Designing a minibinder for a Microbacterium DUF3263 domain-containing protein

The target, possibly one domain of the full protein: MPLDERSRALLDFESRWTGHTARKEEAVRSELSLTPARYYQVLGRLIETADALAYDPVLVHRLRRVRDSRRRGRAAGVGNRSGAALSGTAGLPGAAG

The starting binder, 88 residues in four helices: SEESIEEDVRMVEHLAEAFERKLEDNAGDEEAQEILEELLSLLAAMLEAIRSGDAEAYGDVSEDFFDLADENGLHDLVDEAFDEFEAQ

This is the structural model for those sequences.
């Protein structure tokens, strides 16, 4: 099954914009109608799919390398529970500060 | 814009409420507490980045938050929180 239009637009957008800049955030809002956080959430999921890899393998491989590097950095400094599932709970411990 | 900042803040606060409930539900699990407190700290940093207009921090912290949540099996909680927020 080919990638849907929204997913293709997301990958094409990321191909044009690298890094994390205010201009990119404004473009995410105006071109994709997403908040930047939602964009990063959806993109992070999208690059895990076989359809995205087939659509733009250079971009997806690059983004996966960045994610793998981030995961390795966290494993070295912060406990990681690979495969662990937690029930849902929410909140900000620093919300009062 | 001011409206965009307010929307982003409300969205992240909605995520934070979901993760705070998860923290409470896991009060007796020290390992879960450590992970959830780190995730909540990232959401606080995300709010700070949004309010200060720091695009680099907003992107970096967002990527760290969603990736850490996914690694710990919390993607359904994230999805449910976004779905609830967007349905309003």
């Amino acid at each position: 099954m080919p990638l849907d239009e929204r997913s293709r637009a997301l990958l094409d957008f990321e191909s044009r914009w690298t890094g994390h800049t205010a201009r990119k955030e404004e473009a995410v809002r105006s071109e994709l109608s997403l908040t930047p956080a939602r964009y990063y959430q959806v993109l992070g999921r999208l690059i895990e799919t076989a359809d995205a890899l087939a659509y733009d393998p250079v971009l997806v491989h690059r983004l996966r390398r960045v994610r793998d590097s981030r995961r390795r950095g966290r494993a070295a400094g912060v406990g990681n529970r690979s495969g662990a599932a937690l029930s849902g709970t929410a909140g900000l411990p620093g919300a009062a500060g | 814009s001011e409206e965009s900042i307010e929307e982003d803040v409300r969205m992240v606060e909605h995520l934070a409420e979901a993760f705070e409930r998860k923290l409470e539900d896991n009060a007796g699990d020290e390992e879960a507490q450590e992970i959830l407190e780190e995730l909540l700290s990232l959401l606080a940093a995300m709010l700070e980045a949004i309010r200060s207009g720091d695009a680099e921090a907003y992107g970096d912290v967002s990527e760290d938050f969603f990736d850490l949540a996914d690694e710990n099996g919390l993607h359904d909680l994230v999805d449910e929180a976004f779905d609830e927020f967007e349905a309003q």

The site is largely helical and rich in arginine. Target Pro36, Ala37, Tyr40 and Gln41 offer a packing surface to binder Tyr58, Ser62, Phe66 and Phe82. Target Arg29, Arg38, Arg45, Arg67, Arg70, Arg71, Arg74 and Arg81 form salt bridges with the binder's acidic side chains.

All structures and binding effects here are computed, not measured. Each candidate applies swaps to the working design, the best binder so far, and is compared with it.

1. What does D8N+K22M+D64V do? It ranks far lower. Binder Asn8 keeps only a hydrogen bond to target Arg29, where aspartate makes a salt bridge, and Val64 loses the bridges to target Arg70 and Arg74. Binder position 22 only grazes the target either way. Lost charge pairing is the likely cost, though the pose also shifts.

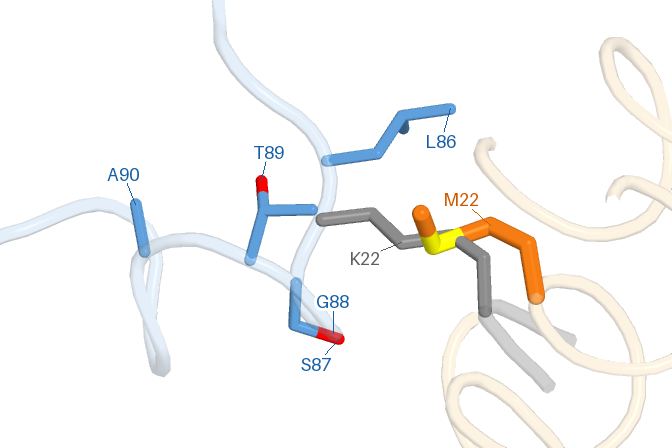
K22M near target Leu86, Ser87 and Gly88, with the old side chain gray, the new one orange and target residues blue. Throughout, dashed lines are the polar contacts of just the one model drawn; a bond that most other predictions lack is treated as absent in the text.

2. How does L23E+N72I+F82Y fare? It ranks about level, so the working design stays. Binder Tyr82 lies against target Arg38 and Gln41 just as phenylalanine does, suggesting room for a hydroxyl. Binder positions 23 and 72 make little or no contact before or after.

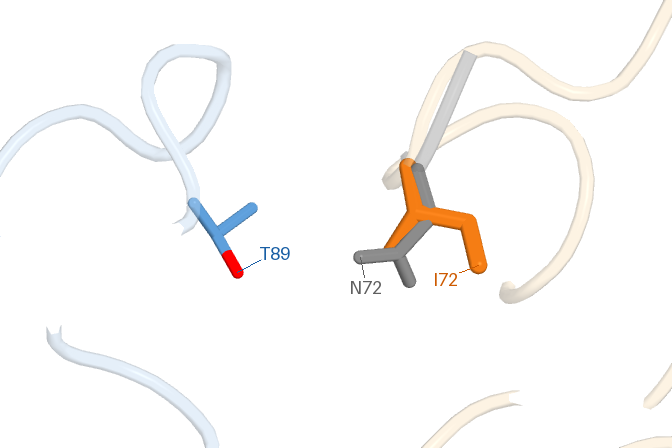
N72I near target Thr89, with the old binder overlaid on the new pose.

3. What comes of R21E+L74S+V78T? Predicted binding hardly changes, and the swaps are dropped. Binder Ser74 gives up leucine's contact with target Leu86, while Thr78 trades packing on target Gln41 for hydrogen bonds to it and Arg45. These changes may offset each other. Binder position 21 stays off the interface.

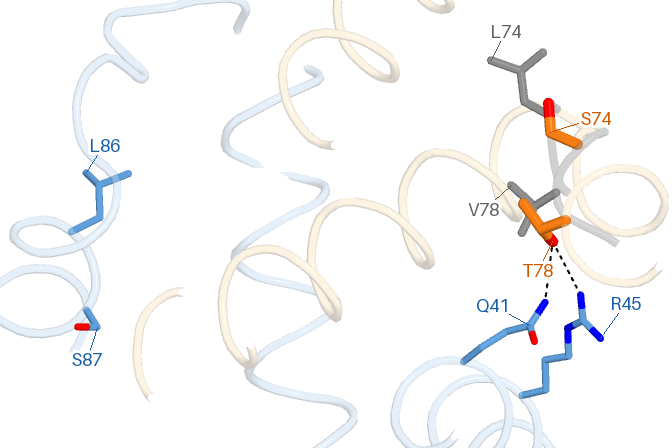
V78T and L74S with target Gln41, Arg45 and Leu86.

4. Where does N26Y+Y58F land? It ranks higher and becomes the working design. Binder Tyr26 reaches target Leu86, whereas asparagine has no stable partner. Without the hydroxyl, binder Phe58 loses a hydrogen bond to the target's Ala37 backbone and contact with Glu25, but rests on Pro36, Ala37 and now Tyr40. That largely nonpolar patch may suit phenylalanine, though neither swap is tested alone.

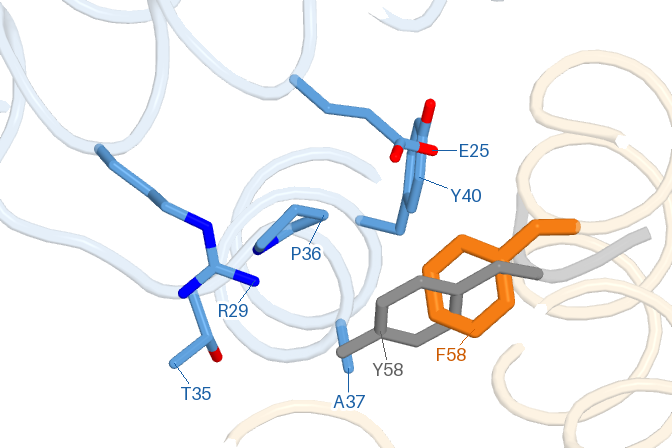
Y58F with target Glu25, Pro36, Ala37 and Tyr40.

5. What about E6A+Y26N+E63L? The prediction is essentially unchanged, and nothing carries forward. Binder Leu63 still meets target Tyr40 but loses glutamate's hydrogen bond to His20 and salt bridge to Arg70. Binder Asn26 releases target Leu86, and position 6 has no contact. None of the lost contacts appears essential here.

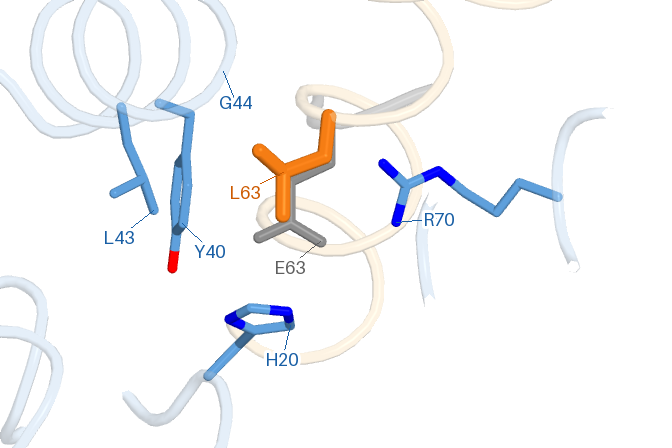
E63L with target His20, Tyr40 and Arg70.

6. How does E63A+N72D+E86D compare? It is a far poorer predicted binder. Binder Ala63 loses glutamate's polar contacts and also the packing on target Tyr40 that leucine preserves. Binder Asp72 leaves target Arg81, and the shorter Asp86 no longer bridges target Arg38, which loses binder Asp83 too. Any of these losses could contribute.

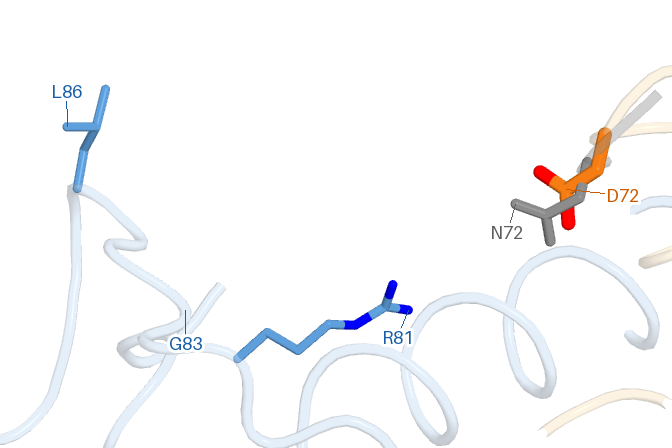
N72D with target Arg81, Gly83 and Leu86.

7. What follows from V12A+D60N+L68Y? This candidate comes out ahead in the prediction and is the new working design. Binder Asn60 retains the hydrogen bond to target His20, Tyr68 replaces leucine against target Arg74, and position 12 stays out of contact. An aromatic ring can pair well with arginine's flat, charged end, but such similar contacts do not clearly explain the gain.

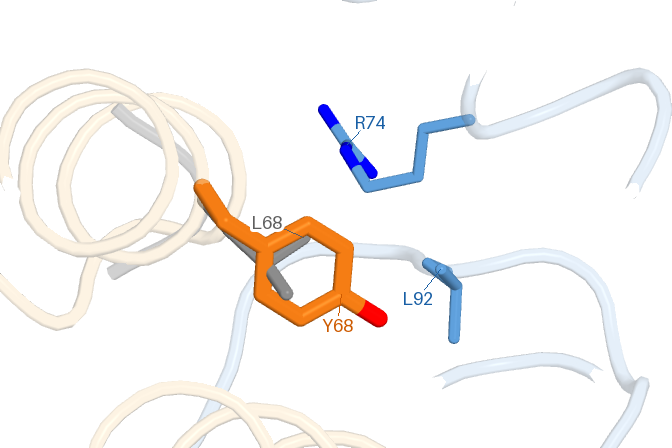
L68Y with target Arg74 and Leu92, the old binder overlaid on the new pose.

8. What does M11E+D25S+E71Q change? The modelled interaction gets stronger, and all three swaps are kept. Binder Glu11 hydrogen-bonds to target Thr35, replacing methionine's contact with Ala37. Binder Gln71 stays against target Arg71 without the salt bridge, and position 25 has no partner. The pose shifts, pairing binder Glu34 and Glu38 with target Arg81 and Arg74, respectively, which may outweigh the lost bridge.

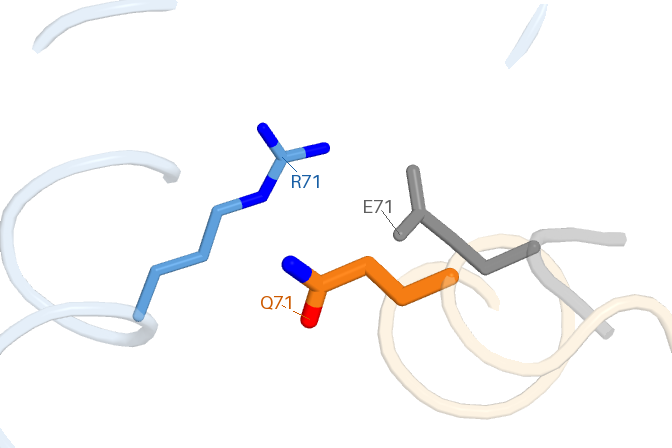
E71Q beside target Arg71.

9. How does A32L+N60K turn out? It ranks far lower. The complex cannot be placed reliably, so its contacts are unknown. In the working design, Asn60 hydrogen-bonds to target His20 and Arg70, and Ala32 just brushes target Leu92. Lysine might be repelled by the arginine, or the larger leucine might crowd the target's loop.

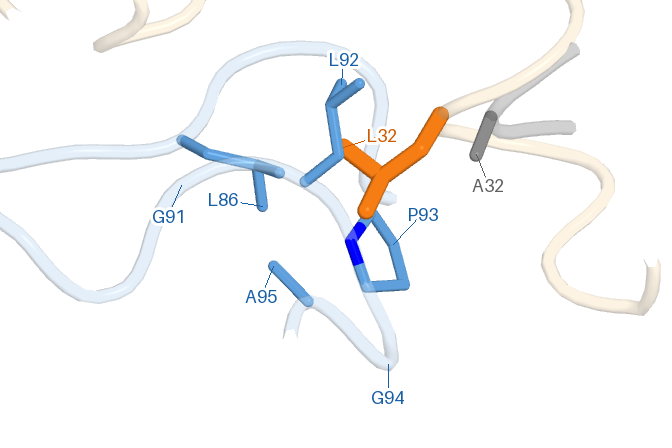
A32L overlaid on the earlier pose, with target Leu86, Leu92 and Pro93.

10. What is the effect of A55E+F66A+G73E? It is predicted to impair binding. Binder Ala66 keeps target Gln41 but loses the ring's contacts with Ala37 and Tyr40. Binder Glu55 retains target Thr21 and Ala22 while meeting the like-charged Glu25, and binder Glu73 loses a faint contact. Both reduced packing and repulsion are plausible causes.

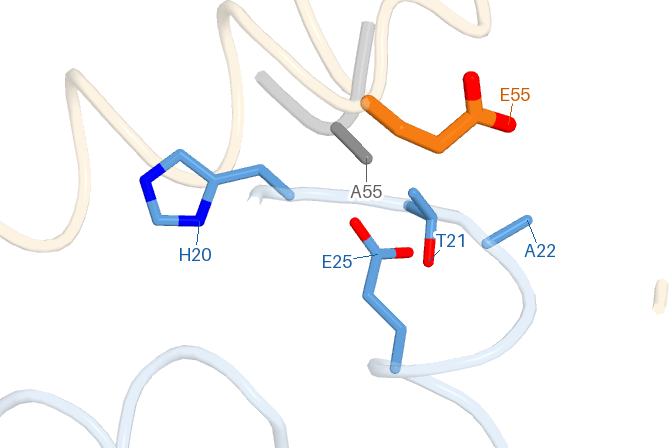
A55E with target Thr21, Ala22 and Glu25.

11. Where does Y26N+E34R+N60D stand? It roughly ties in the prediction and is not adopted. Binder Asn26 loses tyrosine's contacts with target Leu92, Gly94 and Ala95. Binder Arg34 exchanges the bridge to target Arg81 for a hydrogen bond to the Gly79 backbone, while binder Asp60 keeps target His20. Contacts along the target's tail seem adaptable.

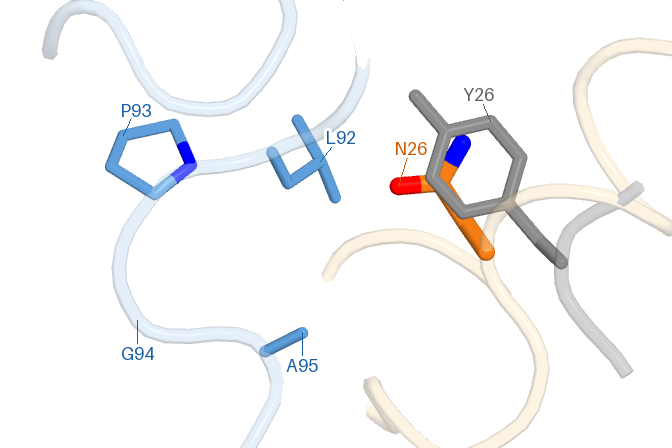
Y26N with target Leu92, Gly94 and Ala95.

12. What happens with E11H+F66L+D83E? The modelled interaction gets much weaker. Binder His11 preserves the hydrogen bond to target Thr35, but Leu66 loses target Ala37, and Glu83 no longer bridges target Arg38. Binder Phe58 also leaves target Ala37 and Tyr40, and binder Asp8 nears the like-charged target Glu25. Disturbed aromatic packing may account for part of the drop.

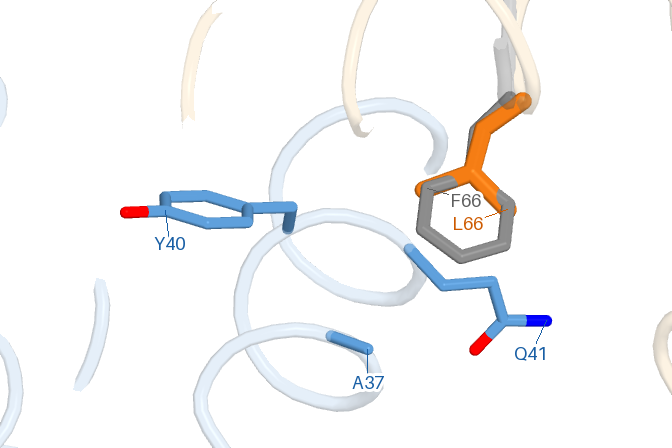
F66L with target Ala37, Tyr40 and Gln41.

13. How does D8F+N60S+E63D do? It comes out far behind in the prediction, with no dependable binding geometry. Binder Phe8 cannot reproduce aspartate's salt bridge to target Arg29. The other swaps shorten two side chains that engage target His20 and Arg70, possibly putting those partners out of reach.

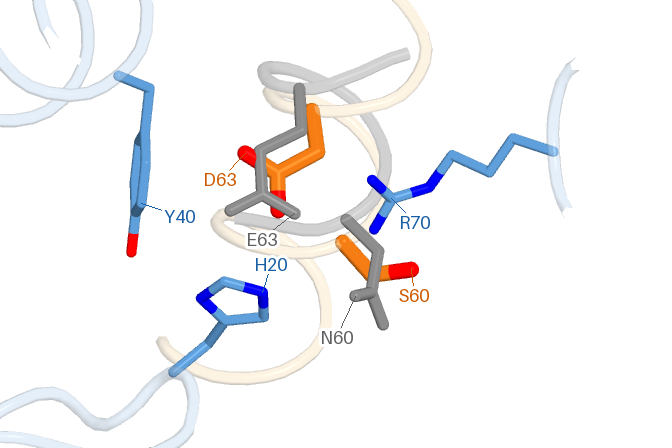
E63D and N60S overlaid on the earlier pose, with target His20, Tyr40 and Arg70.

14. What does E38G+F66Y bring? It is predicted to impair binding greatly. Binder Gly38 loses the bridge to target Arg74, and glycine can also loosen a helix. Binder Tyr66 keeps target Tyr40 and Gln41 but replaces packing on Ala37 with a hydrogen bond to its backbone. Binder Asp70 loses its bridge to target Arg45 as well. Either swap could be responsible.

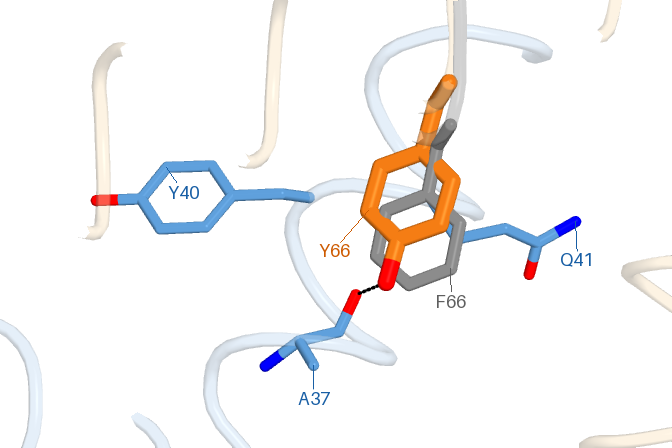
F66Y with target Ala37, Tyr40 and Gln41.

15. How does E31I+G59D+V78A rank? It ranks far lower, and its placement is too uncertain to show why. In the working design, all three positions make faint contact at most. Binder Gly59 lies near target His20 and Tyr40, so there may be no room for aspartate.

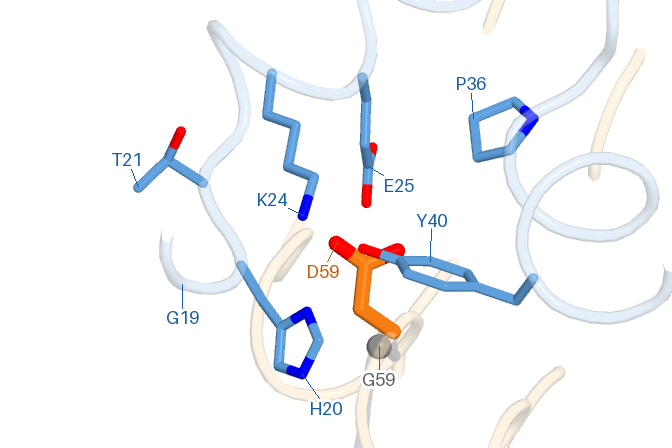
G59D overlaid on the earlier pose, with target His20, Glu25 and Tyr40.

16. What results from G73D+D83F? Predicted binding holds about steady, and the working design stays. Binder Asp73 loses a glancing contact with target Gly91, Phe83 gives up the bridge to target Arg38, and several contacts with target Leu92 disappear. These seem dispensable, or are offset by new packing elsewhere.

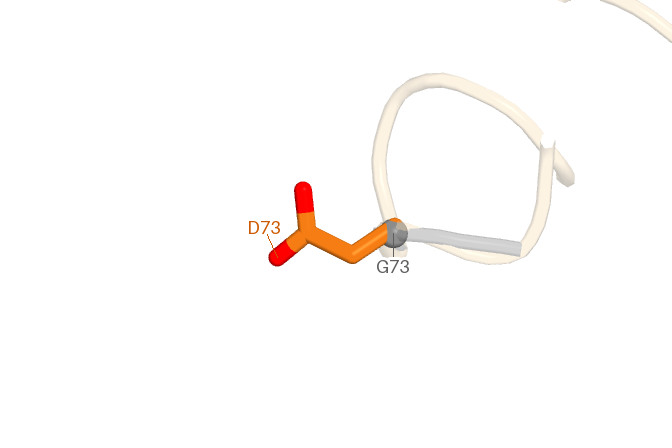
G73D, with the old binder overlaid on the new pose.

The best design is candidate 8, which ranks far higher than the start and has a confidently predicted interface. It carries M11E+V12A+D25S+N26Y+Y58F+D60N+L68Y+E71Q.

Its sequence: SEESIEEDVREAEHLAEAFERKLESYAGDEEAQEILEELLSLLAAMLEAIRSGDAEAFGNVSEDFFDYADQNGLHDLVDEAFDEFEAQ

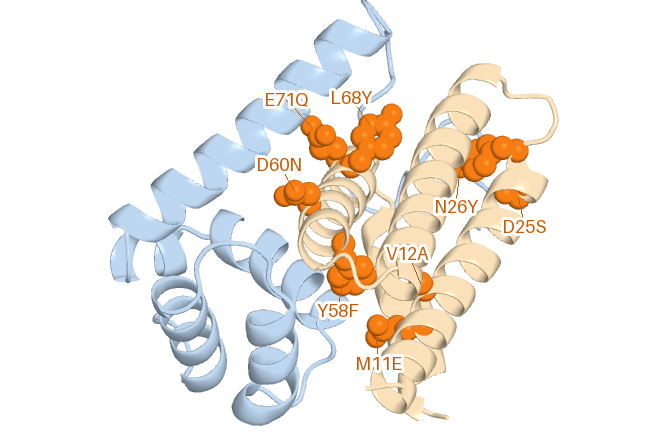
The final complex, with the target pale blue, the binder pale orange and side chains that differ from the start as orange spheres.

What does this target want from a binder? Because swaps come in groups, lessons about single positions are inferences. The predictions favor phenylalanine at binder positions 58 and 66, covering target Ala37 and Tyr40, and an aromatic ring at 82 against target Arg38 and Gln41. They also favor acids facing the arginines: binder Glu7 and Asp8 for target Arg29, Glu38 and Asp64 for Arg74, Asp67 for Arg71, Asp70 and Asp79 for Arg45, and Glu86 for Arg38. Binder position 60 suits asparagine or aspartate, and 63 accepts glutamate or leucine, both of which reach target Tyr40. Binder Glu11 and Tyr68 belong to favored combinations, while positions 26, 34, 74 and 83 tolerate change.

The predictions disfavor combinations that replace binder Phe66, remove the acids at 8, 38 or 64, shorten 63 or 86, or put aspartate at 59 or lysine or serine at 60.